The target is an ArsR-type helix-turn-helix protein from Maritalea, a member of a family best known for regulating transcription. Its binding site is a largely hydrophobic surface built from helices near both ends of the chain, with loops along the rim.

Target sequence: MMYNLNNSSGIDPAFLEFCQALANKNRQRILFEIFTDKSEHKVGEIAEKSGLAISTVSEHLTQMKKAGILTSRRVDNVVFYKVNKEGISHFLRHIETWLTCC

Starting design, a 92-residue minibinder: DEEEEEEDAEEAEEEIAYLRYLFALADSLSEQLEEKLEQIREQLENGGRDSGKEREKLLQERVMLKAMKPLLRWYYDKWLGDELEELEEEED

Folding the sequences together gives this model.
């Protein structure tokens, strides 16, 4: 089988969005410092731990969810976020394909 | 229930095998990521004014790769490593 997939041009837009969501110091702090405990967190808790405004945290979490870094679930009026293990694992495999392209 | 326990053990073994695969992959990806960053650096120095779109693509790729480095480190060291150890301990 010829491996012409690695010769495909362009970056997967979803992969680009994933990387762009990580290209922010505060989003990295949220992910690497708060979510490293492998638990669900809500916006108010993250704002308290990070020292960021609630509106800023909410925007960051929405961006990370859209990008596939986090998932969320709603209980009544509260949204809980957690690490999206499948999303991160998917993009790690995608990185390998991208890096070995050409 | 013996059949349920076997299915749970098979799922755990599959998850462990997958995590080990990702664990081994992370080291290789980190090295390849550095090589790609070097290639981008050379292309930006050689590119001049070929095309604004080509330059923008290279700059975007650089941002992407720089964002991915700390993710690989974190996921490998803190998430995958800890989770793999937890699953292996439960089987013992």
């Amino acid at each position: 089988m010829m491996y012409n997939l690695n010769n495909s041009s362009g970056i997967d837009p979803a992969f680009l969005e994933f990387c762009q969501a990580l290209a922010n110091k505060n989003r990295q702090r949220i992910l690497f410092e708060i979510f490293t405990d492998k638990s669900e967190h809500k916006v108010g808790e993250i704002a308290e731990k990070s020292g960021l405004a609630i509106s800023t945290v909410s925007e960051h979490l929405t961006q990370m969810k859209k990008a596939g870094i986090l998932t969320s679930r709603r209980v009544d009026n509260v949204v809980f976020y957690k690490v999206n293990k499948e999303g991160i694992s998917h993009f790690l495999r995608h990185i390998e394909t991208w890096l070995t392209c050409c | 229930d013996e059949e349920e326990e076997e299915e749970d053990a098979e799922e755990a073994e599959e998850e462990i095998a997958y995590l080990r695969y990702l664990f081994a992959l992370a080291d290789s990806l980190s090295e390849q990521l550095e090589e790609k960053l070097e290639q981008i650096r050379e292309q930006l120095e050689n590119g001049g004014r070929d095309s604004g779109k080509e330059r923008e693509k290279l700059l975007q790729e650089r941002v992407m790769l720089k964002a991915m480095k700390p993710l690989l480190r974190w996921y490998y060291d803190k998430w995958l490593g800890d989770e793999l150890e937890e699953l292996e301990e439960e089987e013992d």

All structures and outcomes here are computed, with no affinity ever measured. Substitutions are always in the binder, and each trial is compared with the parent sequence, meaning the best design so far.

The starting design meets the target mainly through the second of its two long helices. There, Glu61 rests on target Trp98 and Leu72 on target Leu92. Given Glu61Leu + Leu72Ala, the first trial's variant is expected to fall short of the parent sequence in binding. No reliable complex emerges, and the parent stays. Alanine may leave a gap beside target Leu92, but the two effects cannot be separated here.

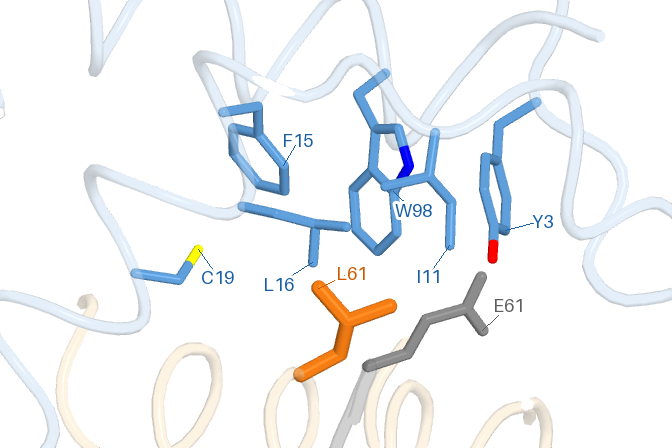
Glu61Leu near target Ile11, Phe15 and Trp98, with the old side chain gray, the new one orange and target residues blue. Each close-up shows one of several predicted models, with close polar atoms joined by dashes; a bond that most other predictions lack is treated as absent in the text.

The second trial makes one change, Lys57Gln, to a side chain that just grazes target Gly10. The predicted outcome for binding is essentially no change. Glutamine finds no lasting partner, and the lysine probably contributed little. The parent is kept.

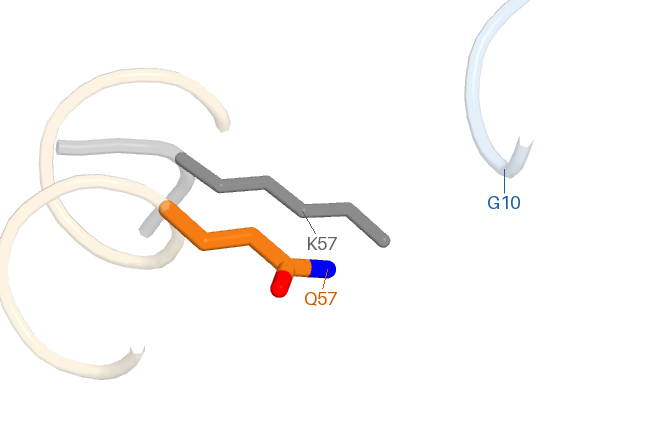
Lys57Gln beside target Gly10.

In the third trial, Glu15Lys + Lys78Ala replaces a glutamate with no steady contact and a lysine that brushes target Thr36 and Lys38. What this produces in the model is about the same binding. Ala78 makes a backbone hydrogen bond to target Lys38, while Lys15 lies near the like charge of target Lys85. The effects may be small or may cancel, and neither substitution is kept.

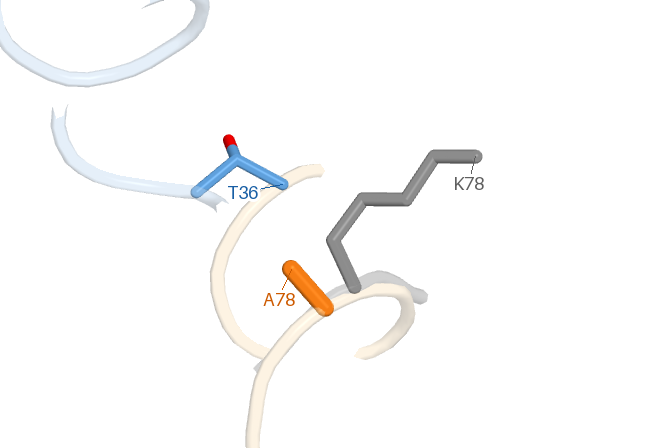
Lys78Ala beside target Thr36.

The fourth trial is Leu22His + Leu71Lys. Binder Leu22 has no steady contact, whereas Leu71 nestles against the target's Phe18, Leu22 and Phe32. All told, the variant is predicted to bind far more weakly. It has no convincing pose and is dropped. Burying a charge among those nonpolar residues is the likely cost, though the histidine may contribute.

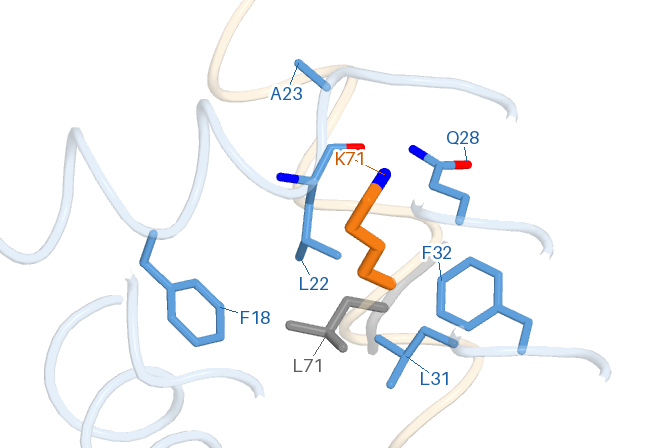
Leu71Lys, laid onto the parent's pose, near target Phe18, Leu22 and Phe32.

The fifth trial modifies the binder through Pro70Ala, where proline lies against target Phe32, and predicted affinity rises. Alanine keeps that contact, while binder Lys36 gains a contact with target Trp98 and Met64 loses one. Proline cannot donate a backbone hydrogen bond, so alanine plausibly gives a more regular helix while remaining small and nonpolar. This variant becomes the parent sequence.

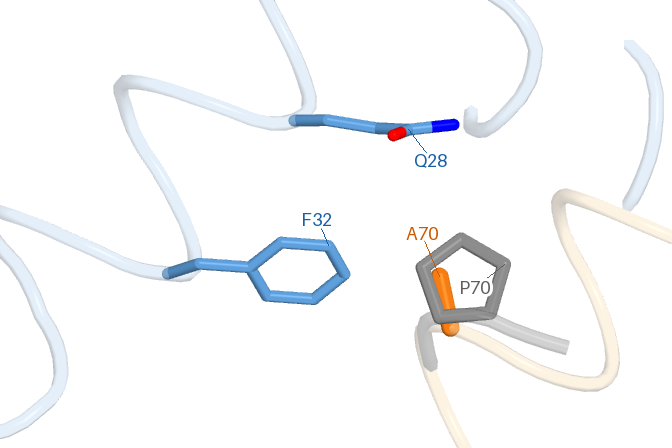
Pro70Ala with target Gln28 and Phe32.

The sixth trial combines Leu19Asp + Tyr75Phe + Trp79Tyr + Glu89Arg. Binder Leu19 and Glu89 have no steady partners. Tyr75 sits on target Ile88 and Leu92 and hydrogen-bonds to target Ser89, while Trp79 covers target Lys38, Val83 and Lys85, with a backbone hydrogen bond to that Lys38. Given these substitutions, the variant is expected to surpass the parent in binding, and it takes over that role.

Asp19 and Glu15 now form salt bridges with target Lys85. Phe75 keeps the nonpolar contacts, Tyr79 adds target Asp37, and Arg89 stays free. Binder Leu22 and Leu25 reach target Ser89 and Leu92 respectively, although Leu71 gives up some packing and Trp74 loses a hydrogen bond to target Thr36. Charge pairing is a plausible benefit, but no single substitution can be credited.

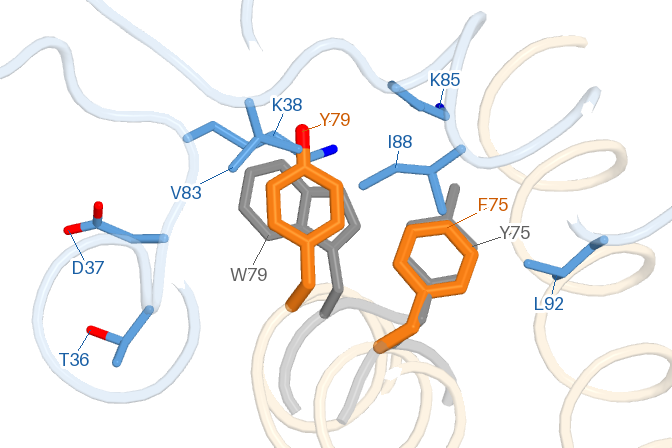
Trp79Tyr and Tyr75Phe with target Asp37, Lys38, Val83, Lys85, Ile88 and Leu92.

The seventh trial introduces Tyr18Met + Tyr21His + Ala26Leu + Met68Tyr. Binder Tyr18 hydrogen-bonds to target Arg93, which Tyr21 skims, and Ala26 grazes target Leu92. Met68 fits among target Phe15, Cys19, Phe91, Ile95 and Trp98. The predicted outcome for binding is a steep decline, with no dependable pose, so the parent stands. A rigid ring with a hydroxyl may not fit where flexible methionine does, though the other changes could also matter.

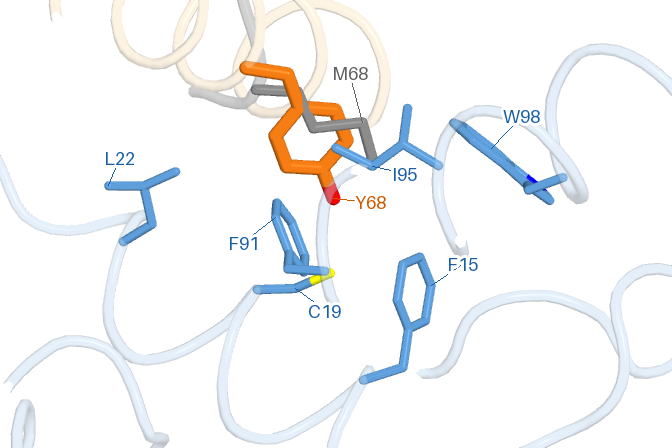
Met68Tyr among target Phe15, Cys19, Phe91, Ile95 and Trp98.

The eighth trial is Glu15Tyr + Asp19Trp + Leu25His + Trp74Leu. The two acids pair with target Lys85, and Leu25 touches target Leu92. Trp74 spans target Leu31, Phe32, Val83 and Ile88 and hydrogen-bonds to the backbone of target Phe35. What these changes produce is much weaker predicted binding, and they are discarded. No clear complex forms, perhaps because the salt bridges and the broad indole ring disappear together.

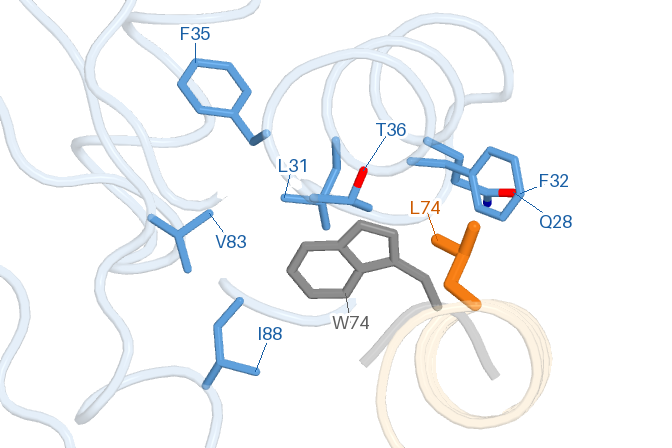
Trp74Leu near target Leu31, Phe32, Phe35, Val83 and Ile88.

In the ninth trial, Lys36Glu + Met64Tyr replaces a lysine that lightly touches target Leu99 and Cys102 and a methionine now resting only on target Cys19. All told, the variant is predicted to bind more strongly, and it becomes the parent sequence. Tyr64 spreads across target Leu5, Leu16, Cys19, Gln20 and Ala23, Glu36 meets target Met2 and Leu99, and binder Ala67 gains target Ala23. The ring probably covers surface that methionine left open, though neither substitution is tested alone.

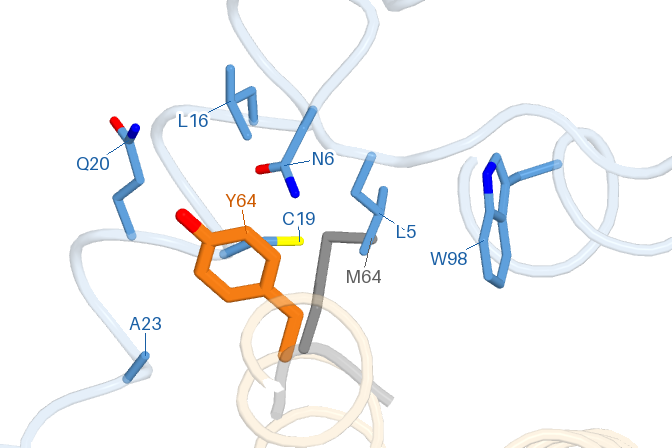
Met64Tyr with target Leu5, Leu16, Cys19, Gln20 and Ala23.

The tenth trial modifies the binder through Ile40Thr, at a position with no steady target contact, and computed affinity holds about level. Threonine is equally unengaged, which likely explains the result. The parent is retained.

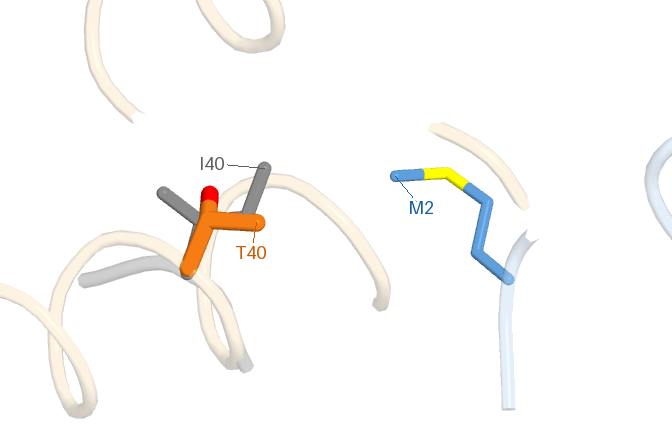
Ile40Thr with target Met2.

The eleventh trial brings Leu22Asn + Leu29Ile + Trp74Met + Glu83Asn. Binder Leu22 touches target Ser89, Leu29 lies on target Leu92, Ile95 and Glu96, Trp74 occupies its patch around target Phe32, and Glu83 pairs with target Lys38. Given these changes, the variant is expected to fall far short of the parent in binding. It settles into no trustworthy pose and is set aside. Methionine cannot reproduce the indole's breadth or hydrogen bond, one possible cause alongside the lost charge.

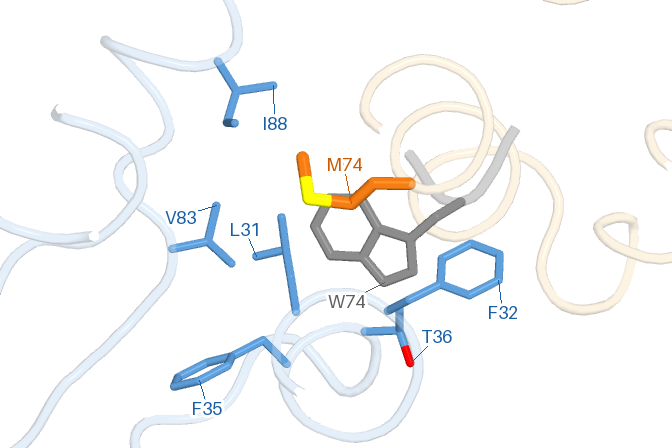
Trp74Met near target Leu31, Phe32, Phe35, Val83 and Ile88.

The twelfth trial makes the change Ile40Thr + Lys78Asp, involving the unengaged isoleucine and a lysine that skims target Thr36. The predicted outcome for binding is no real change, and the parent remains. Asp78 only brushes target Thr36 and Lys38. Binder Trp74 regains its hydrogen bond to target Thr36, while Leu33, Glu36 and Leu71 each lose some packing. With lysine, alanine and aspartate all tolerated, position 78 appears peripheral.

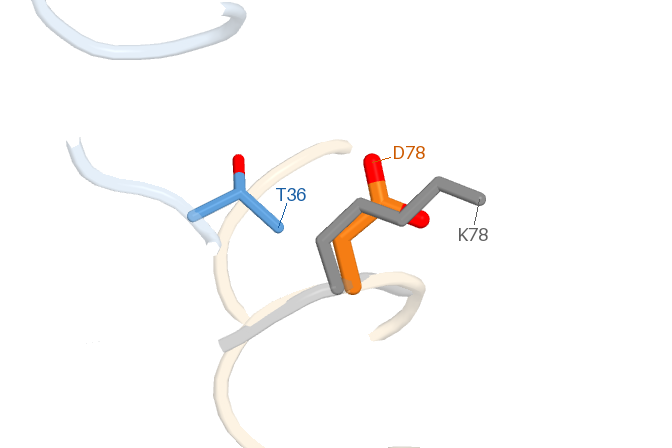
Lys78Asp beside target Thr36.

The thirteenth trial tests Glu61Leu alone. In this parent, Glu61 makes only glancing contact with target Tyr3, Asn4, Leu5 and Trp98. What the substitution produces is far weaker predicted binding, so it is not kept. Leu61 meets target Ile11, but the binder docks differently. The glutamate's light contacts do not explain so large an effect.

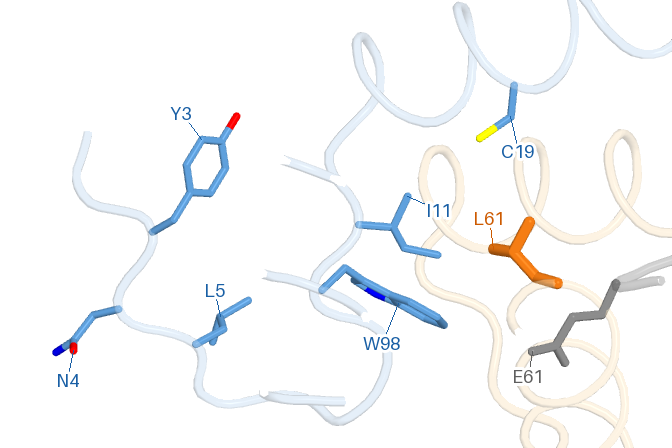
Glu61Leu with target Tyr3, Asn4, Leu5, Ile11 and Trp98.

The fourteenth trial is Leu22Ile + Glu36Asp + Leu71Lys + Trp74Tyr. Binder Leu22 touches target Ser89, Glu36 reaches target Met2 and Leu99, Leu71 sits among the target's Phe18, Leu22, Phe32 and Phe91, and Trp74 fills the neighboring patch. All told, the variant is predicted to bind much more weakly and is dropped, with no credible pose. As in the fourth trial, a buried Lys71 is a leading suspect, so little can be concluded about Tyr74.

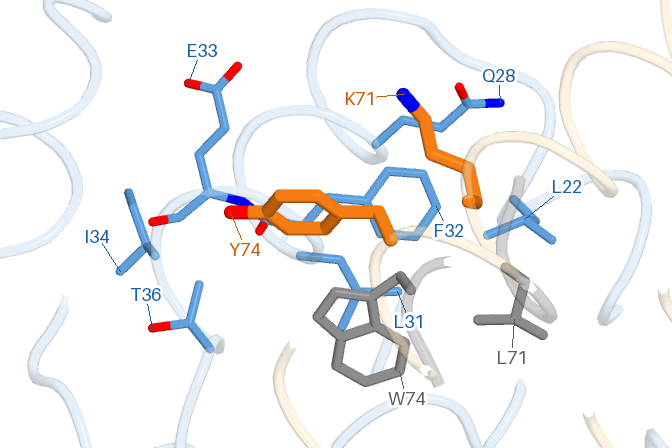
Leu71Lys and Trp74Tyr, laid onto the parent's pose, near target Leu22, Leu31, Phe32 and Thr36.

The fifteenth trial modifies the binder through Glu61Phe, replacing the glutamate that skims target Trp98 and the N-terminal loop, and predicted affinity falls sharply. Phe61 contacts target Ile11, Cys19 and Trp98, again in an altered pose. Since leucine behaves similarly, a hydrophobic group here may draw the binder into a poorer arrangement. The parent keeps Glu61.

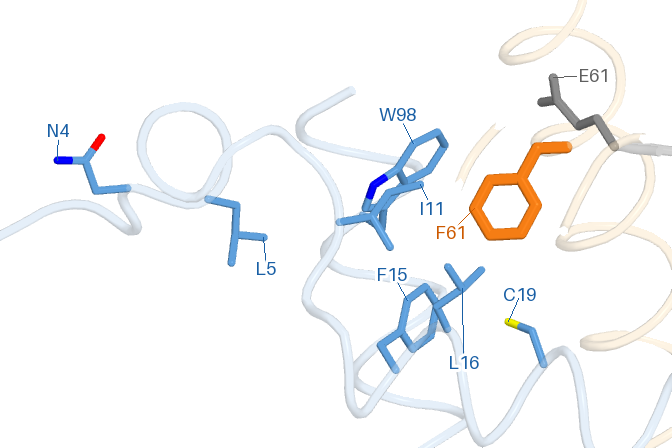
Glu61Phe with target Ile11, Cys19 and Trp98.

The sixteenth trial is Ser28Arg, at a serine with no lasting partner. Given this substitution, the variant is expected to roughly equal the parent in binding, and it is not adopted. Arg28 does form a salt bridge with target Glu96. An exposed ion pair may barely repay the cost of displacing water and ordering a long side chain.

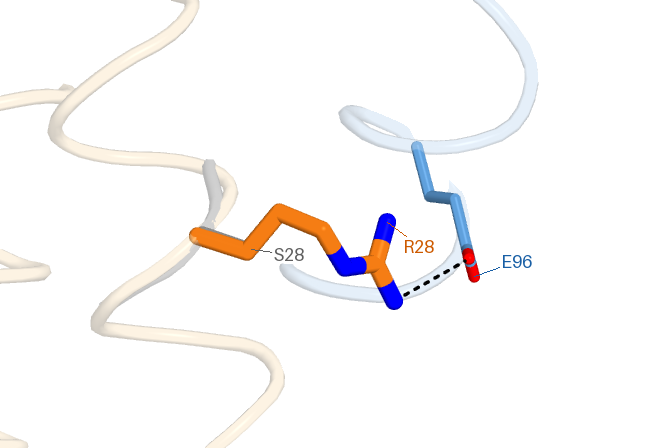
Ser28Arg with target Glu96.

The seventeenth trial introduces Glu15Asp + Gln32Phe + Lys57Glu + Ala70Asp. Binder Glu15 pairs with target Lys85, Gln32 rests on target Leu99, Lys57 grazes target Asn4 and Asn6, and Ala70 touches target Phe32. The predicted outcome for binding is a large decline, leaving the parent in place.

The shorter Asp15 loses the salt bridge, Glu57 still skims target Asn6, and Asp70 presses a charge against the target's Phe32. The binder's new Phe32 adds target Tyr3 and its Tyr21 hydrogen-bonds to target Glu96, but its Leu29, Leu33 and Glu36 shed contacts. The two aspartates are plausible causes, though neither is isolated.

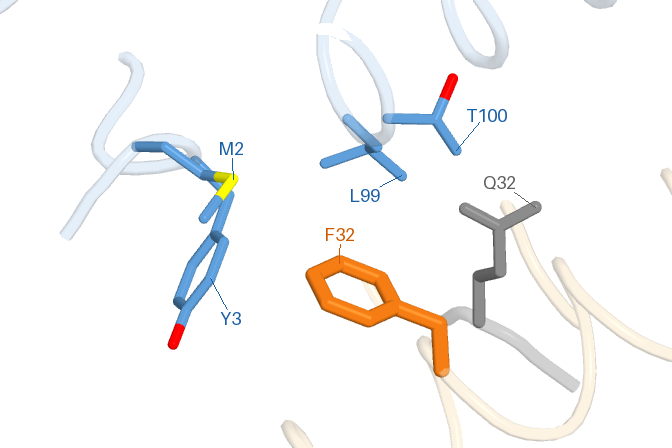
Gln32Phe with target Met2, Tyr3 and Leu99.

The eighteenth trial combines Glu15Trp + Met68Tyr + Ala70Trp + Glu83Leu. The glutamates pair with target Lys85 and Lys38 respectively, Met68 sits among target Phe15, Phe91 and Ile95, and Ala70 lies against target Phe32. What this produces in the model is much weaker binding, and the set is discarded. No well-defined complex appears, possibly because large rings crowd the interface while both salt bridges are removed.

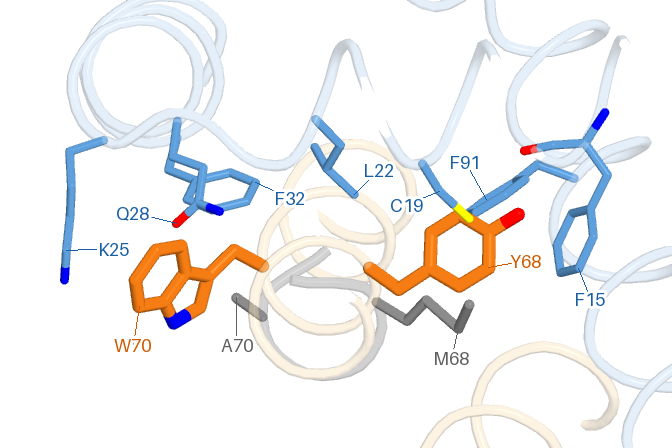
Met68Tyr and Ala70Trp, laid onto the parent's pose, near target Phe15, Phe32 and Phe91.

The nineteenth trial is Gln32Met + Ser51Glu + Met68Arg + Tyr79Trp. Binder Gln32 touches target Leu99, Ser51 lies unengaged in a loop, Met68 occupies its nonpolar pocket, and Tyr79 covers target Asp37, Lys38, Val83 and Lys85. All told, the variant is predicted to bind far more weakly, with no reliable pose, and is not kept. Earlier parents accommodate Trp79, so a charged Arg68 in the pocket is the likelier cause, although it is not tested alone.

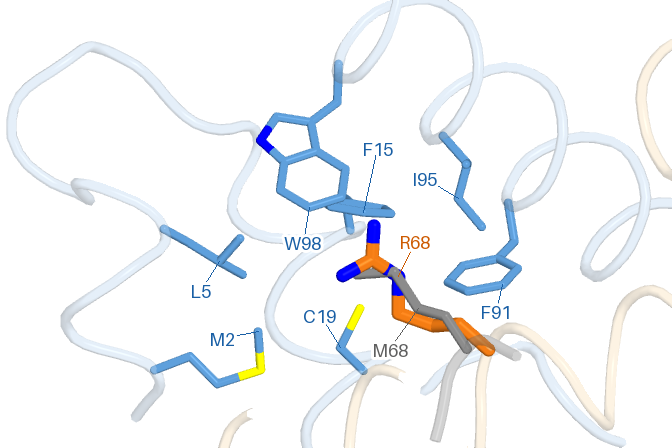
Met68Arg near target Phe15, Phe91 and Ile95.

The best design overall comes from the ninth trial and carries Leu19Asp + Lys36Glu + Met64Tyr + Pro70Ala + Tyr75Phe + Trp79Tyr + Glu89Arg. It is predicted to bind far better than the starting design, with a confidently modelled interface.

Final sequence: DEEEEEEDAEEAEEEIAYDRYLFALADSLSEQLEEELEQIREQLENGGRDSGKEREKLLQERVYLKAMKALLRWFYDKYLGDELEELEREED

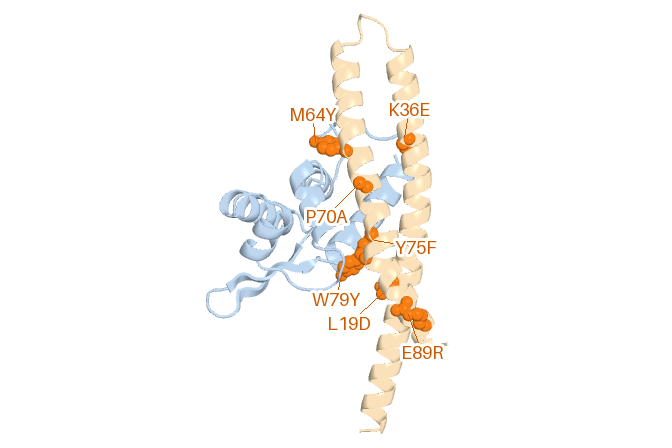
The final complex, with the target pale blue, the binder pale orange and side chains that differ from the start shown as orange spheres.

The predictions favor a binder whose second helix supplies a nonpolar core. Flexible Met68 fits among target Phe15, Phe91 and Ile95, Leu71 sits against target Phe18, Leu22 and Phe32, and small Ala70 lies beside that Phe32. Aromatic residues extend the core: Tyr64 over target Leu16 to Ala23, Trp74 between target Leu31 and Ile88, Phe75 on target Ile88 and Leu92, and Tyr79 by target Lys38 and Val83. Binder leucines 25, 29, 33, 65 and 72 cover the target helix running from Leu92 to Leu99. At the rim, the favored design offers Glu15 and Asp19 to target Lys85, and Glu83 to target Lys38.

The clearest things to avoid, from single substitutions, are proline at binder position 70 and a hydrophobic replacement for Glu61. Combined substitutions also argue, less directly, against charge at positions 68, 70 and 71, large rings at 68 and 70, and replacing Trp74. Binder positions 28, 40, 57 and 78 accept the changes tried in the neutral trials but offer no predicted gain.